Designing a minibinder against glycine cleavage system protein H

The target is glycine cleavage system protein H from the TACK group.

Target sequence: MRDINIDGYVIPKNLLYSENHVWAKARGDVLVLGVTDFLQKMLGTIISVNFPGNDSPIRRGNPLVWLESLKAVVAILSPINCELMEVNERLREKPCIVNIEPYDEGWIAIVKALNQNDLKVFKSAEEYARAILALSRYEQYQVS

Starting binder sequence: DRKDELKEIFAVLFEIAERLLKEHSKDPEFRKAAKRFLKKAKKRFDNGDFTRDDIKILYFFIMQLAKA

Modelled complex:
Amino acid sequence: MRDINIDGYVIPKNLLYSENHVWAKARGDVLVLGVTDFLQKMLGTIISVNFPGNDSPIRRGNPLVWLESLKAVVAILSPINCELMEVNERLREKPCIVNIEPYDEGWIAIVKALNQNDLKVFKSAEEYARAILALSRYEQYQVS
Amino acid sequence: DRKDELKEIFAVLFEIAERLLKEHSKDPEFRKAAKRFLKKAKKRFDNGDFTRDDIKILYFFIMQLAKA
Repeated sequence: MRDINIDGYVIPKNLLYSENHVWAKARGDVLVLGVTDFLQKMLGTIISVNFPGNDSPIRRGNPLVWLESLKAVVAILSPINCELMEVNERLREKPCIVNIEPYDEGWIAIVKALNQNDLKVFKSAEEYARAILALSRYEQYQVS
Repeated sequence: DRKDELKEIFAVLFEIAERLLKEHSKDPEFRKAAKRFLKKAKKRFDNGDFTRDDIKILYFFIMQLAKA
């Protein structure tokens, strides 16, 4: 099976994941980054995607992008120290691509890791699935 | 009751969010959008229209600001 499906959230097995809900597809020290299905569902319809002007390099914990939805504003923080190579310019005109294809056409940025050992901060799909299952089930228990 | 519990949680998180936003000024467009978000959240709270989703989203907002 190529994907994990937990409570309706899709988590592809071929990607890496951060605790702040960023997925990464790595080829050497180059990463394609986006937001997970879990985060885009939590935010709802994305109405704008904003790329701040960045001095390179971008430090871990500093914003790569910030998103506005109908009900939230979220900064997506870089999970690693990196150089920004490219942003998905289509998202400026069609931000809802993030909702529709978060793992494909909804990618947000391409970055180059400053230190390839920093990729160790990412979790596997299985590790990430366990984390979001705990978050999802917490809400169910709070109702009862 | 559950509604009163949610009101208490919202009030605490909203105060934290406002404090963190005052300290955060790196991106003026983000700050403008964040002020708009908080204003809408406060309005929903004052009107009794807020939900558990509002609390979860406010928590994510706080976590982003605290890390930045």

Every structure and outcome here is a computed prediction, and none rests on a binding measurement.

1. The first mutant carries A33→F in helix 2 and K56→F in helix 3, and it scores about level with the starting sequence. The start has no reliable placement on the target, whereas here F33 lies against target W66 and V73, and F56 against target F38 and M42. Both rings find nonpolar partners, so the contacts don't explain the lack of gain. The start remains the parent sequence.

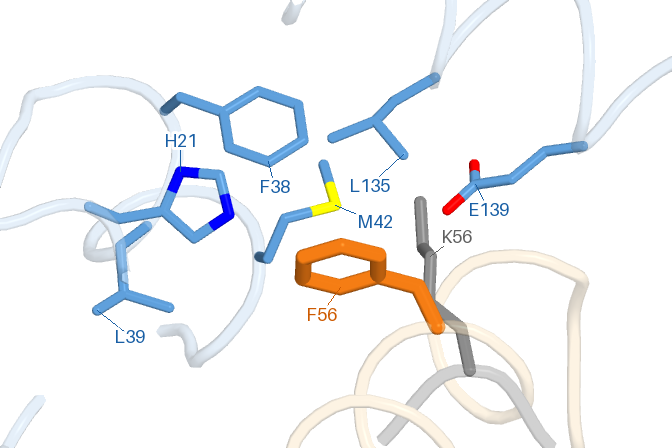
K56→F near target F38 and M42, with the old side chain gray, the new one orange and target residues blue. Throughout, dashed lines are the polar contacts of just the one model drawn; the text goes by what most predictions agree on, which may be fewer bonds.

2. With E5→I in helix 1 and R36→K in helix 2, predicted affinity decreases. One change swaps an acid for a branched hydrocarbon, and the other keeps a positive charge but offers fewer hydrogen bond donors. Neither this mutant nor the parent sequence docks convincingly, so the loss can't be traced to a contact.

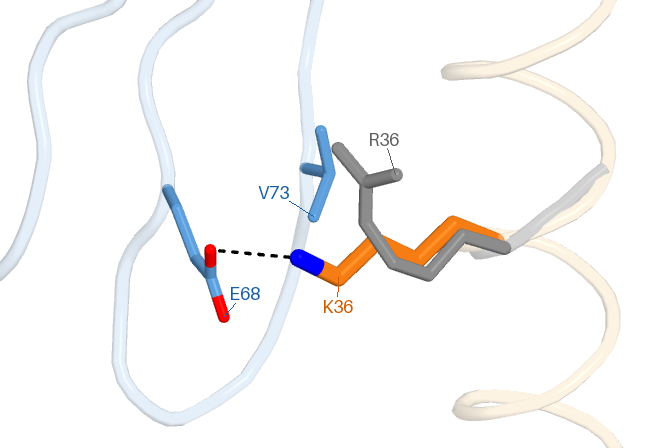
R36→K near target E68 and V73, with the old binder laid onto the new pose.

3. Combining the loop change D27→E with E29→I in helix 2 and I57→F in helix 3 gives a mutant that is predicted to bind more weakly. Its position on the target remains uncertain. The added hydrophobic bulk doesn't settle the interface in this combination, and the changes are dropped.

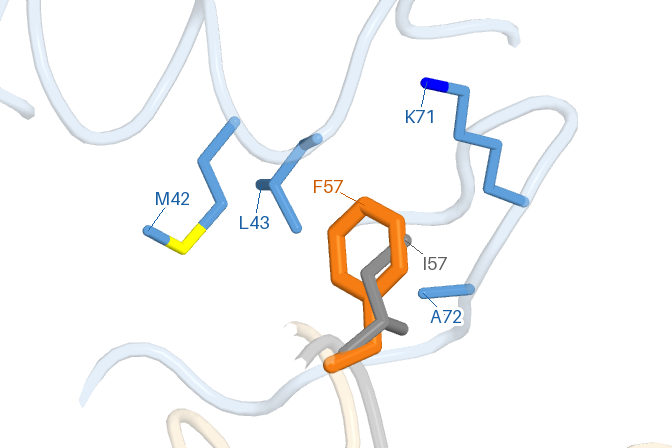
I57→F beside target M42, L43, K71 and A72.

4. E29→D in helix 2, together with R52→Q and F61→Y in helix 3, scores below the parent sequence. These changes shorten an acid, remove a positive charge and add a hydroxyl to a ring. With no dependable binding geometry before or after, the cause stays open.

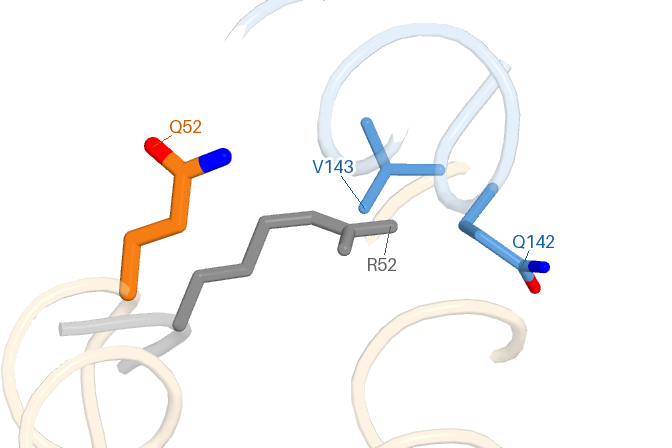
R52→Q near target Q142 and V143.

5. R52→K, K56→F and I57→L all fall in helix 3, and predicted affinity increases. The binder now has a defined placement: K52 rests against target E139, F56 against target F38 and M42, and L57 among target M42, L43, K71 and A72. A phenyl ring should suit that greasy patch better than a charged lysine. Still, K56→F brings no net gain in mutant 1, so its companions probably matter, perhaps through the different branching of leucine. This becomes the parent sequence.

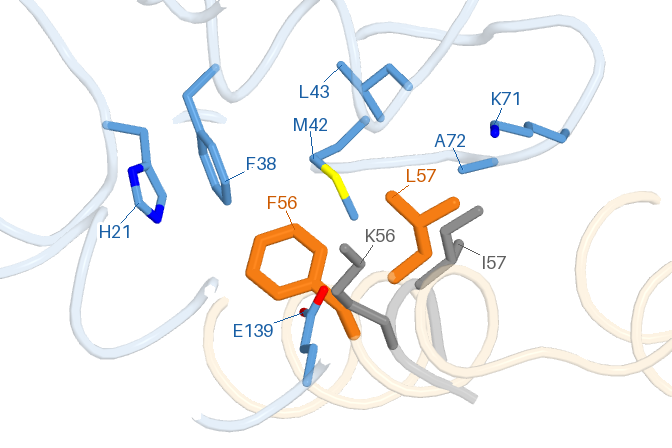
I57→L and K56→F with target F38, M42, L43, K71 and A72.

6. Adding D1→S at the N-terminus and A33→F in helix 2 gives a mutant predicted to bind more tightly. Position 1 has no lasting target contact in either form. A33 already touches target W66 and V73, and the larger F33 keeps both while reaching target N50. Nearby, binder R36 gains contact with target V73 and binder K40 forms a salt bridge to target E68, although binder D27 loses its hydrogen bond to target W66 and binder F30 leaves target V73. Fuller packing by the ring is the likelier cause, though it isn't isolated. Both changes are carried forward.

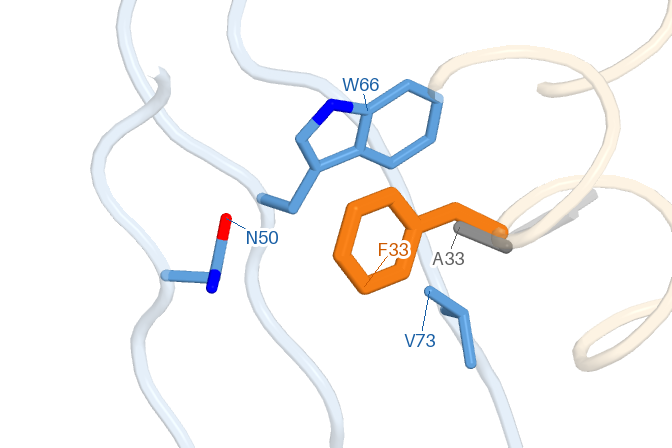
A33→F with target N50, W66 and V73, the old binder laid onto the new pose.

7. The mutant with F33→Q in helix 2 and F56→N and Q64→L in helix 3 scores far below the parent sequence. Q33 still meets target W66 and V73 but loses N50, and N56 stays beside target F38 and M42. L64 keeps target L77 but cannot make glutamine's hydrogen bond to the target A75 backbone. The binder also shifts, and its R36 loses a salt bridge to target E68. Polar amides are probably poor substitutes for rings on these nonpolar patches, even when they touch the same residues.

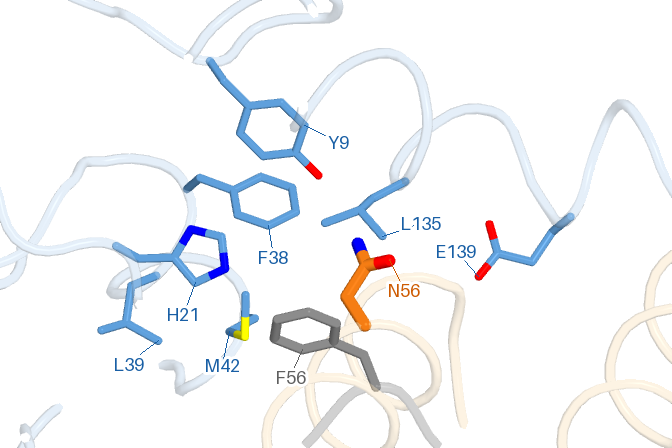
F56→N among target H21, F38, L39 and M42.

8. With E29→M, K40→N and F56→W, predicted affinity decreases sharply. In the parent sequence, E29 touches target P52, while K40 in helix 2 lies along target K71, A72 and V73, pairs with E68 and hydrogen bonds to the S69 backbone. The mutant has no trustworthy placement. Short, neutral asparagine is unlikely to do all that lysine does, and tryptophan may be too large for the site by target F38 and M42.

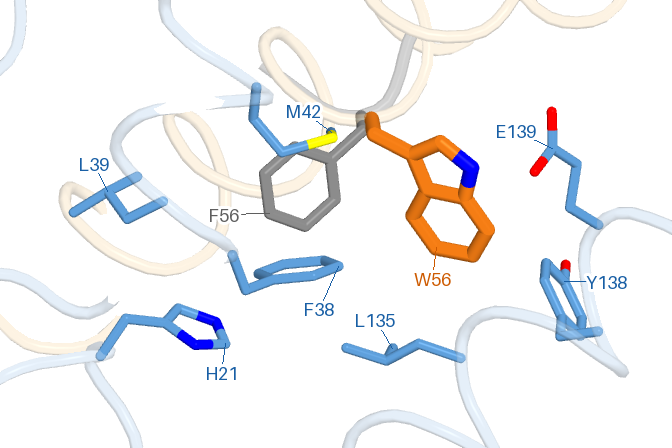
F56→W among target H21, F38, L39 and M42.

9. L6→M in helix 1 plus R44→D in helix 2 is predicted to bind much more weakly. Beforehand, L6 contacts target V143 and R44 lies against target K71; afterwards, the binding mode is unresolved. An acid near a lysine might look attractive, but aspartate lacks arginine's long stem for packing. That loss or the change at position 6 could be responsible.

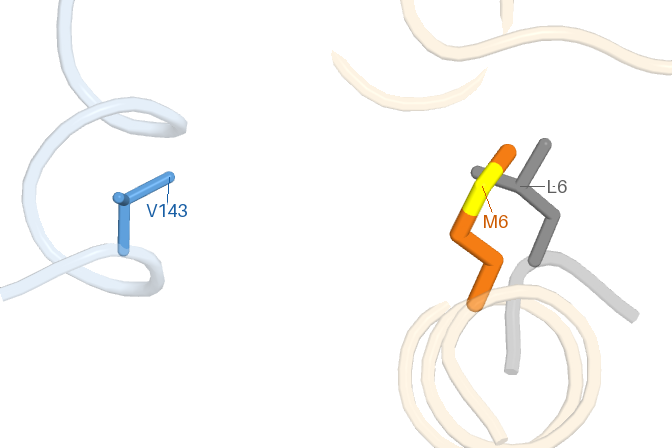
L6→M near target V143.

10. R2→H in helix 1, with E29→D and R44→K in helix 2, scores far below the parent sequence. The original residues touch target V143, P52 and K71, respectively, and the mutant no longer docks in a definite way. Two of the changes preserve charge, so side chain length and shape may matter, but the contacts don't account for so large a drop.

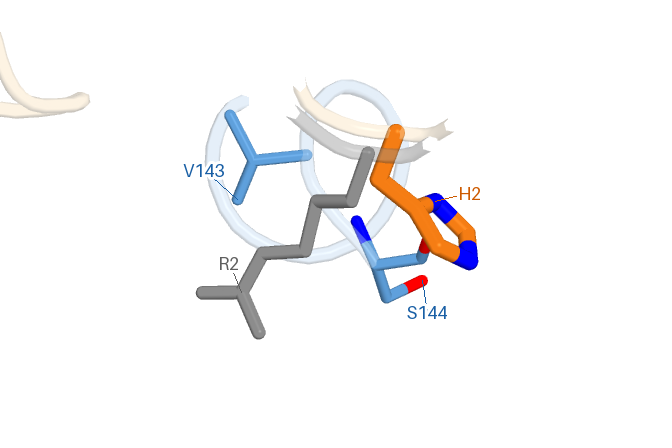
R2→H near target V143 and S144.

11. F33→Y in helix 2 and D54→E in helix 3 leave predicted affinity essentially unchanged. Y33 keeps the ring's contacts with target N50, W66 and V73 and adds a hydrogen bond to N50. The longer E54 rests against target K71, which D54 only grazes. New polar contacts must repay the cost of shedding water, which may be why they bring no net gain. The parent sequence stays.

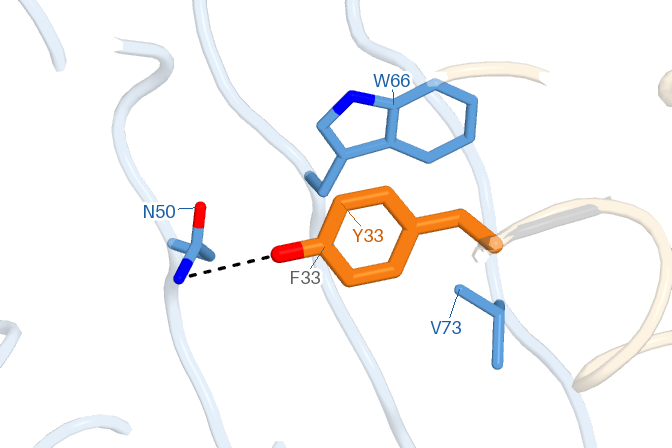
F33→Y with target N50, W66 and V73.

12. When R36→Q in helix 2 joins D53→E in helix 3, predicted affinity decreases greatly. R36 has a salt bridge to target E68 and contact with target V73, and Q36 holds neither. E53 stays on target M42 but loses the salt bridge that D53 makes to target K71. Binder F33, F37 and K40 also lose packing with target N50, V73 and E68, respectively. This suggests a general loosening of helix 2, though either change could contribute.

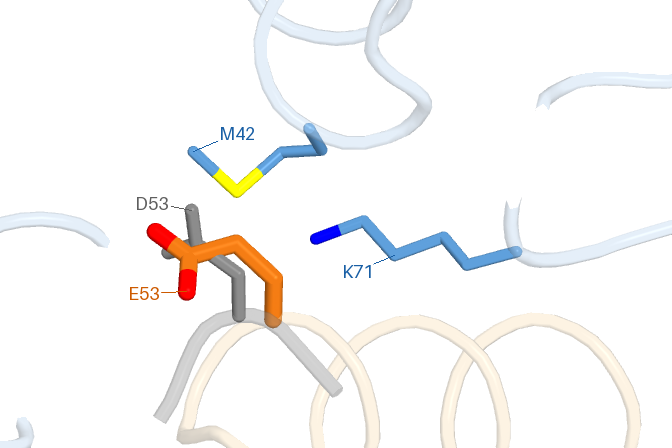
D53→E beside target M42 and K71.

13. A mutant carrying E5→L and F33→I is predicted to bind far more weakly. E5 has no persistent target contact in the parent sequence, whereas F33 covers target N50, W66 and V73. The mutant can't be placed with confidence. Losing the ring is the more plausible cause: isoleucine is hydrophobic too, but lacks a broad, flat face to lay against this surface.

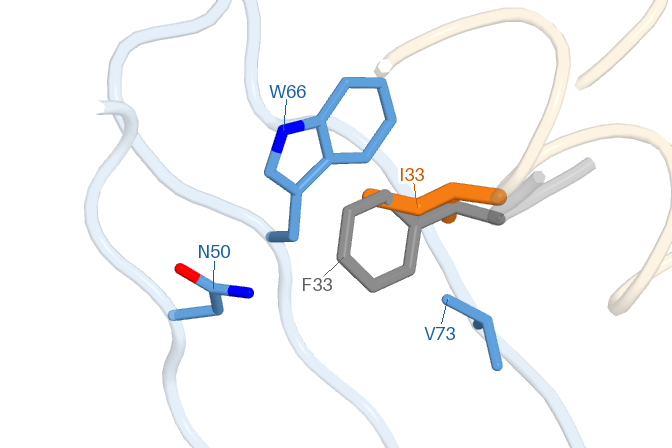
F33→I with target N50, W66 and V73.

14. A34→S in helix 2 with D53→S in helix 3 scores above the parent sequence. S34 just brushes target W66, where A34 has no stable contact. S53 remains against target M42 and replaces the salt bridge to target K71 with a hydrogen bond. A small, neutral side chain may sit more comfortably beside methionine than either aspartate or glutamate, although the two changes aren't tested separately. The gain comes despite binder R44 now lying close to the like charge of target K71. This is the new parent sequence.

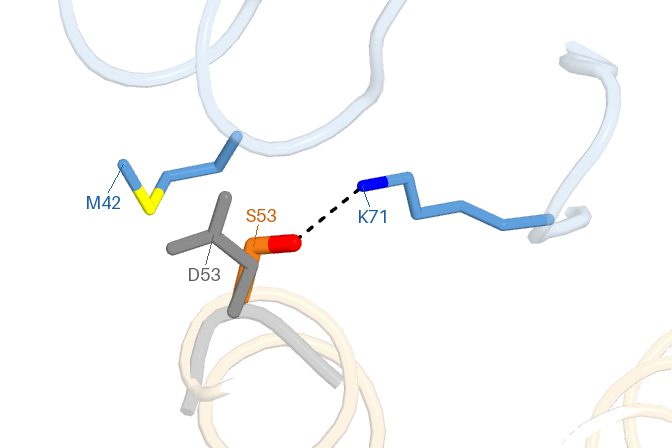
D53→S beside target M42 and K71.

15. With F33→Y and K40→R, both in helix 2, predicted affinity decreases steeply. Y33 keeps target V73 but loses N50 and W66. R40 retains the salt bridge to target E68, yet gives up lysine's packing and its hydrogen bond to the target S69 backbone. Binder F37 also leaves target V73. Since tyrosine is tolerated in mutant 11, suspicion falls on arginine, whose wide head may not fit where lysine's small amine does.

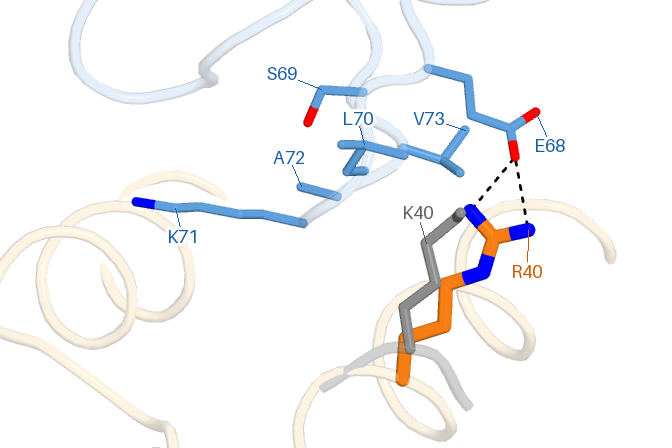
K40→R alongside the target stretch from E68 to V73.

16. The combination of E29→F, K40→L and L57→S scores far below the parent sequence. E29 only skims target P52, but the other two positions are central to the interface, and the mutant has no clear docking arrangement. Leucine cannot supply K40's salt bridge or hydrogen bond, and serine probably leaves a gap where L57 meets target M42 and L43.

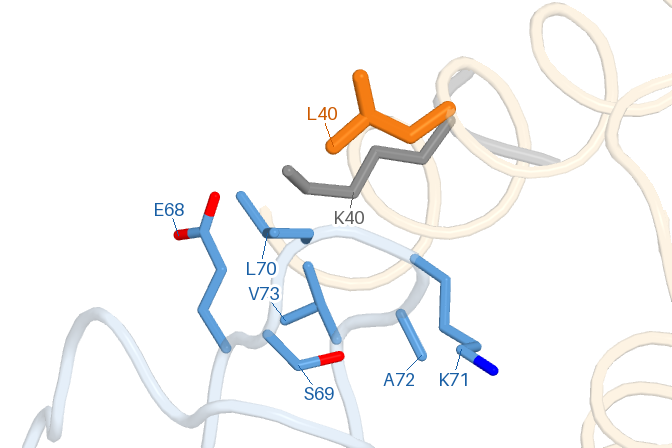
K40→L near target E68 through V73, with the mutant laid onto the earlier design's pose.

17. E5→I in helix 1 and A68→L at the C-terminus give a mutant predicted to bind about as tightly as the parent sequence. Position 5 makes no consistent target contact either way, and L68 gains only a glancing touch on target G61. Extra hydrophobic bulk seems to offer little at these peripheral sites, and neither change is kept.

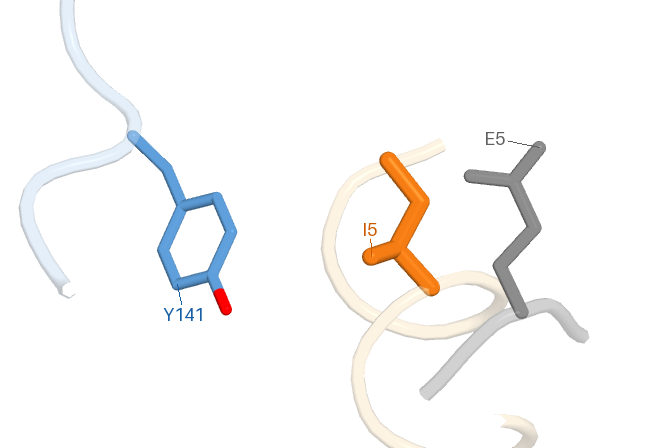
E5→I shown with target Y141.

18. After F37→M in helix 2 and D54→E in helix 3, predicted affinity holds roughly steady. M37 covers target A72 and V73 as F37 does, suggesting that a flexible nonpolar chain can stand in for this ring. Position 54 stays at the fringe of target K71. Binder R44 loses its close approach to that lysine's charge with no evident benefit, and the parent sequence is retained.

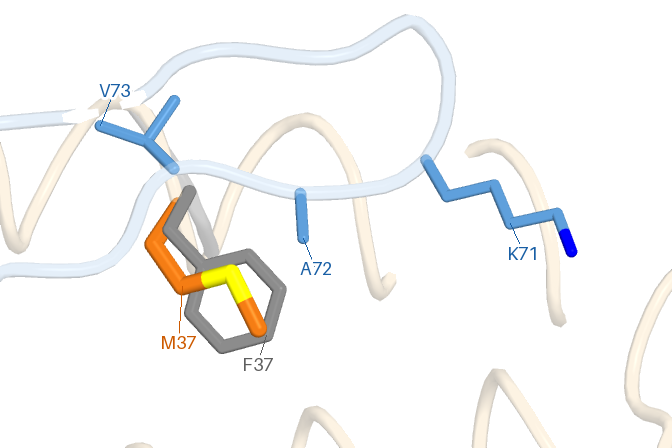
F37→M beside target K71, A72 and V73.

The best design overall is mutant 14, which carries D1→S, A33→F, A34→S, R52→K, D53→S, K56→F and I57→L. It is predicted to bind far more tightly than the start, with a confidently modelled interface.

Final binder sequence: SRKDELKEIFAVLFEIAERLLKEHSKDPEFRKFSKRFLKKAKKRFDNGDFTKSDIFLLYFFIMQLAKA

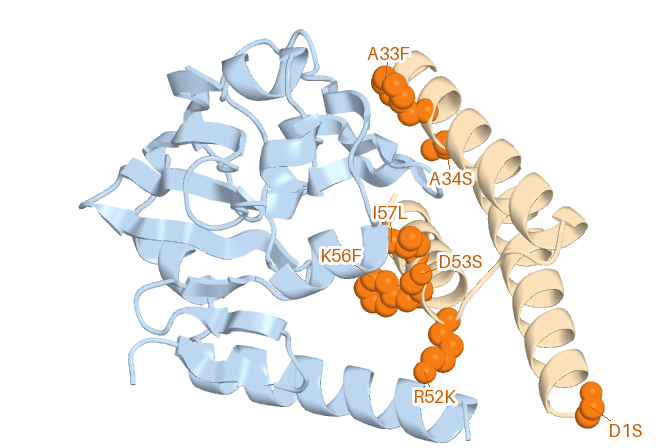
The whole final complex, with the target pale blue, the binder pale orange and side chains that differ from the start as orange spheres.

For this target, the predictions favor two helices that combine nonpolar packing with precisely placed polar groups. On binder helix 2, that means an aromatic ring at 33 over target N50, W66 and V73, supported by F30 on target W66 and by phenylalanine or methionine at 37 on target A72 and V73. Binder R36 and K40 both pair with target E68. Position 40 appears to need lysine specifically, which also packs along the target and bonds to its backbone.

On binder helix 3, the predictions favor F56 and L57 against the patch formed by target F38, L39, M42 and L43, with a small, neutral hydrogen bonding residue at 53 beside target K71. In the final model, binder F60 extends the packing to target N20, H21 and V74, while binder K52 and Q64 bond to the target backbone at E139 and A75.

The changes to avoid are glutamine or isoleucine at 33, asparagine or tryptophan at 56, serine at 57, and replacements of R36, K40 or R44. Each occurs alongside other changes in a mutant with much lower predicted affinity, so individual blame is an inference. Preserving charge alone is no guarantee of a safe swap, and added hydrophobic bulk near the binder's ends shows no predicted benefit.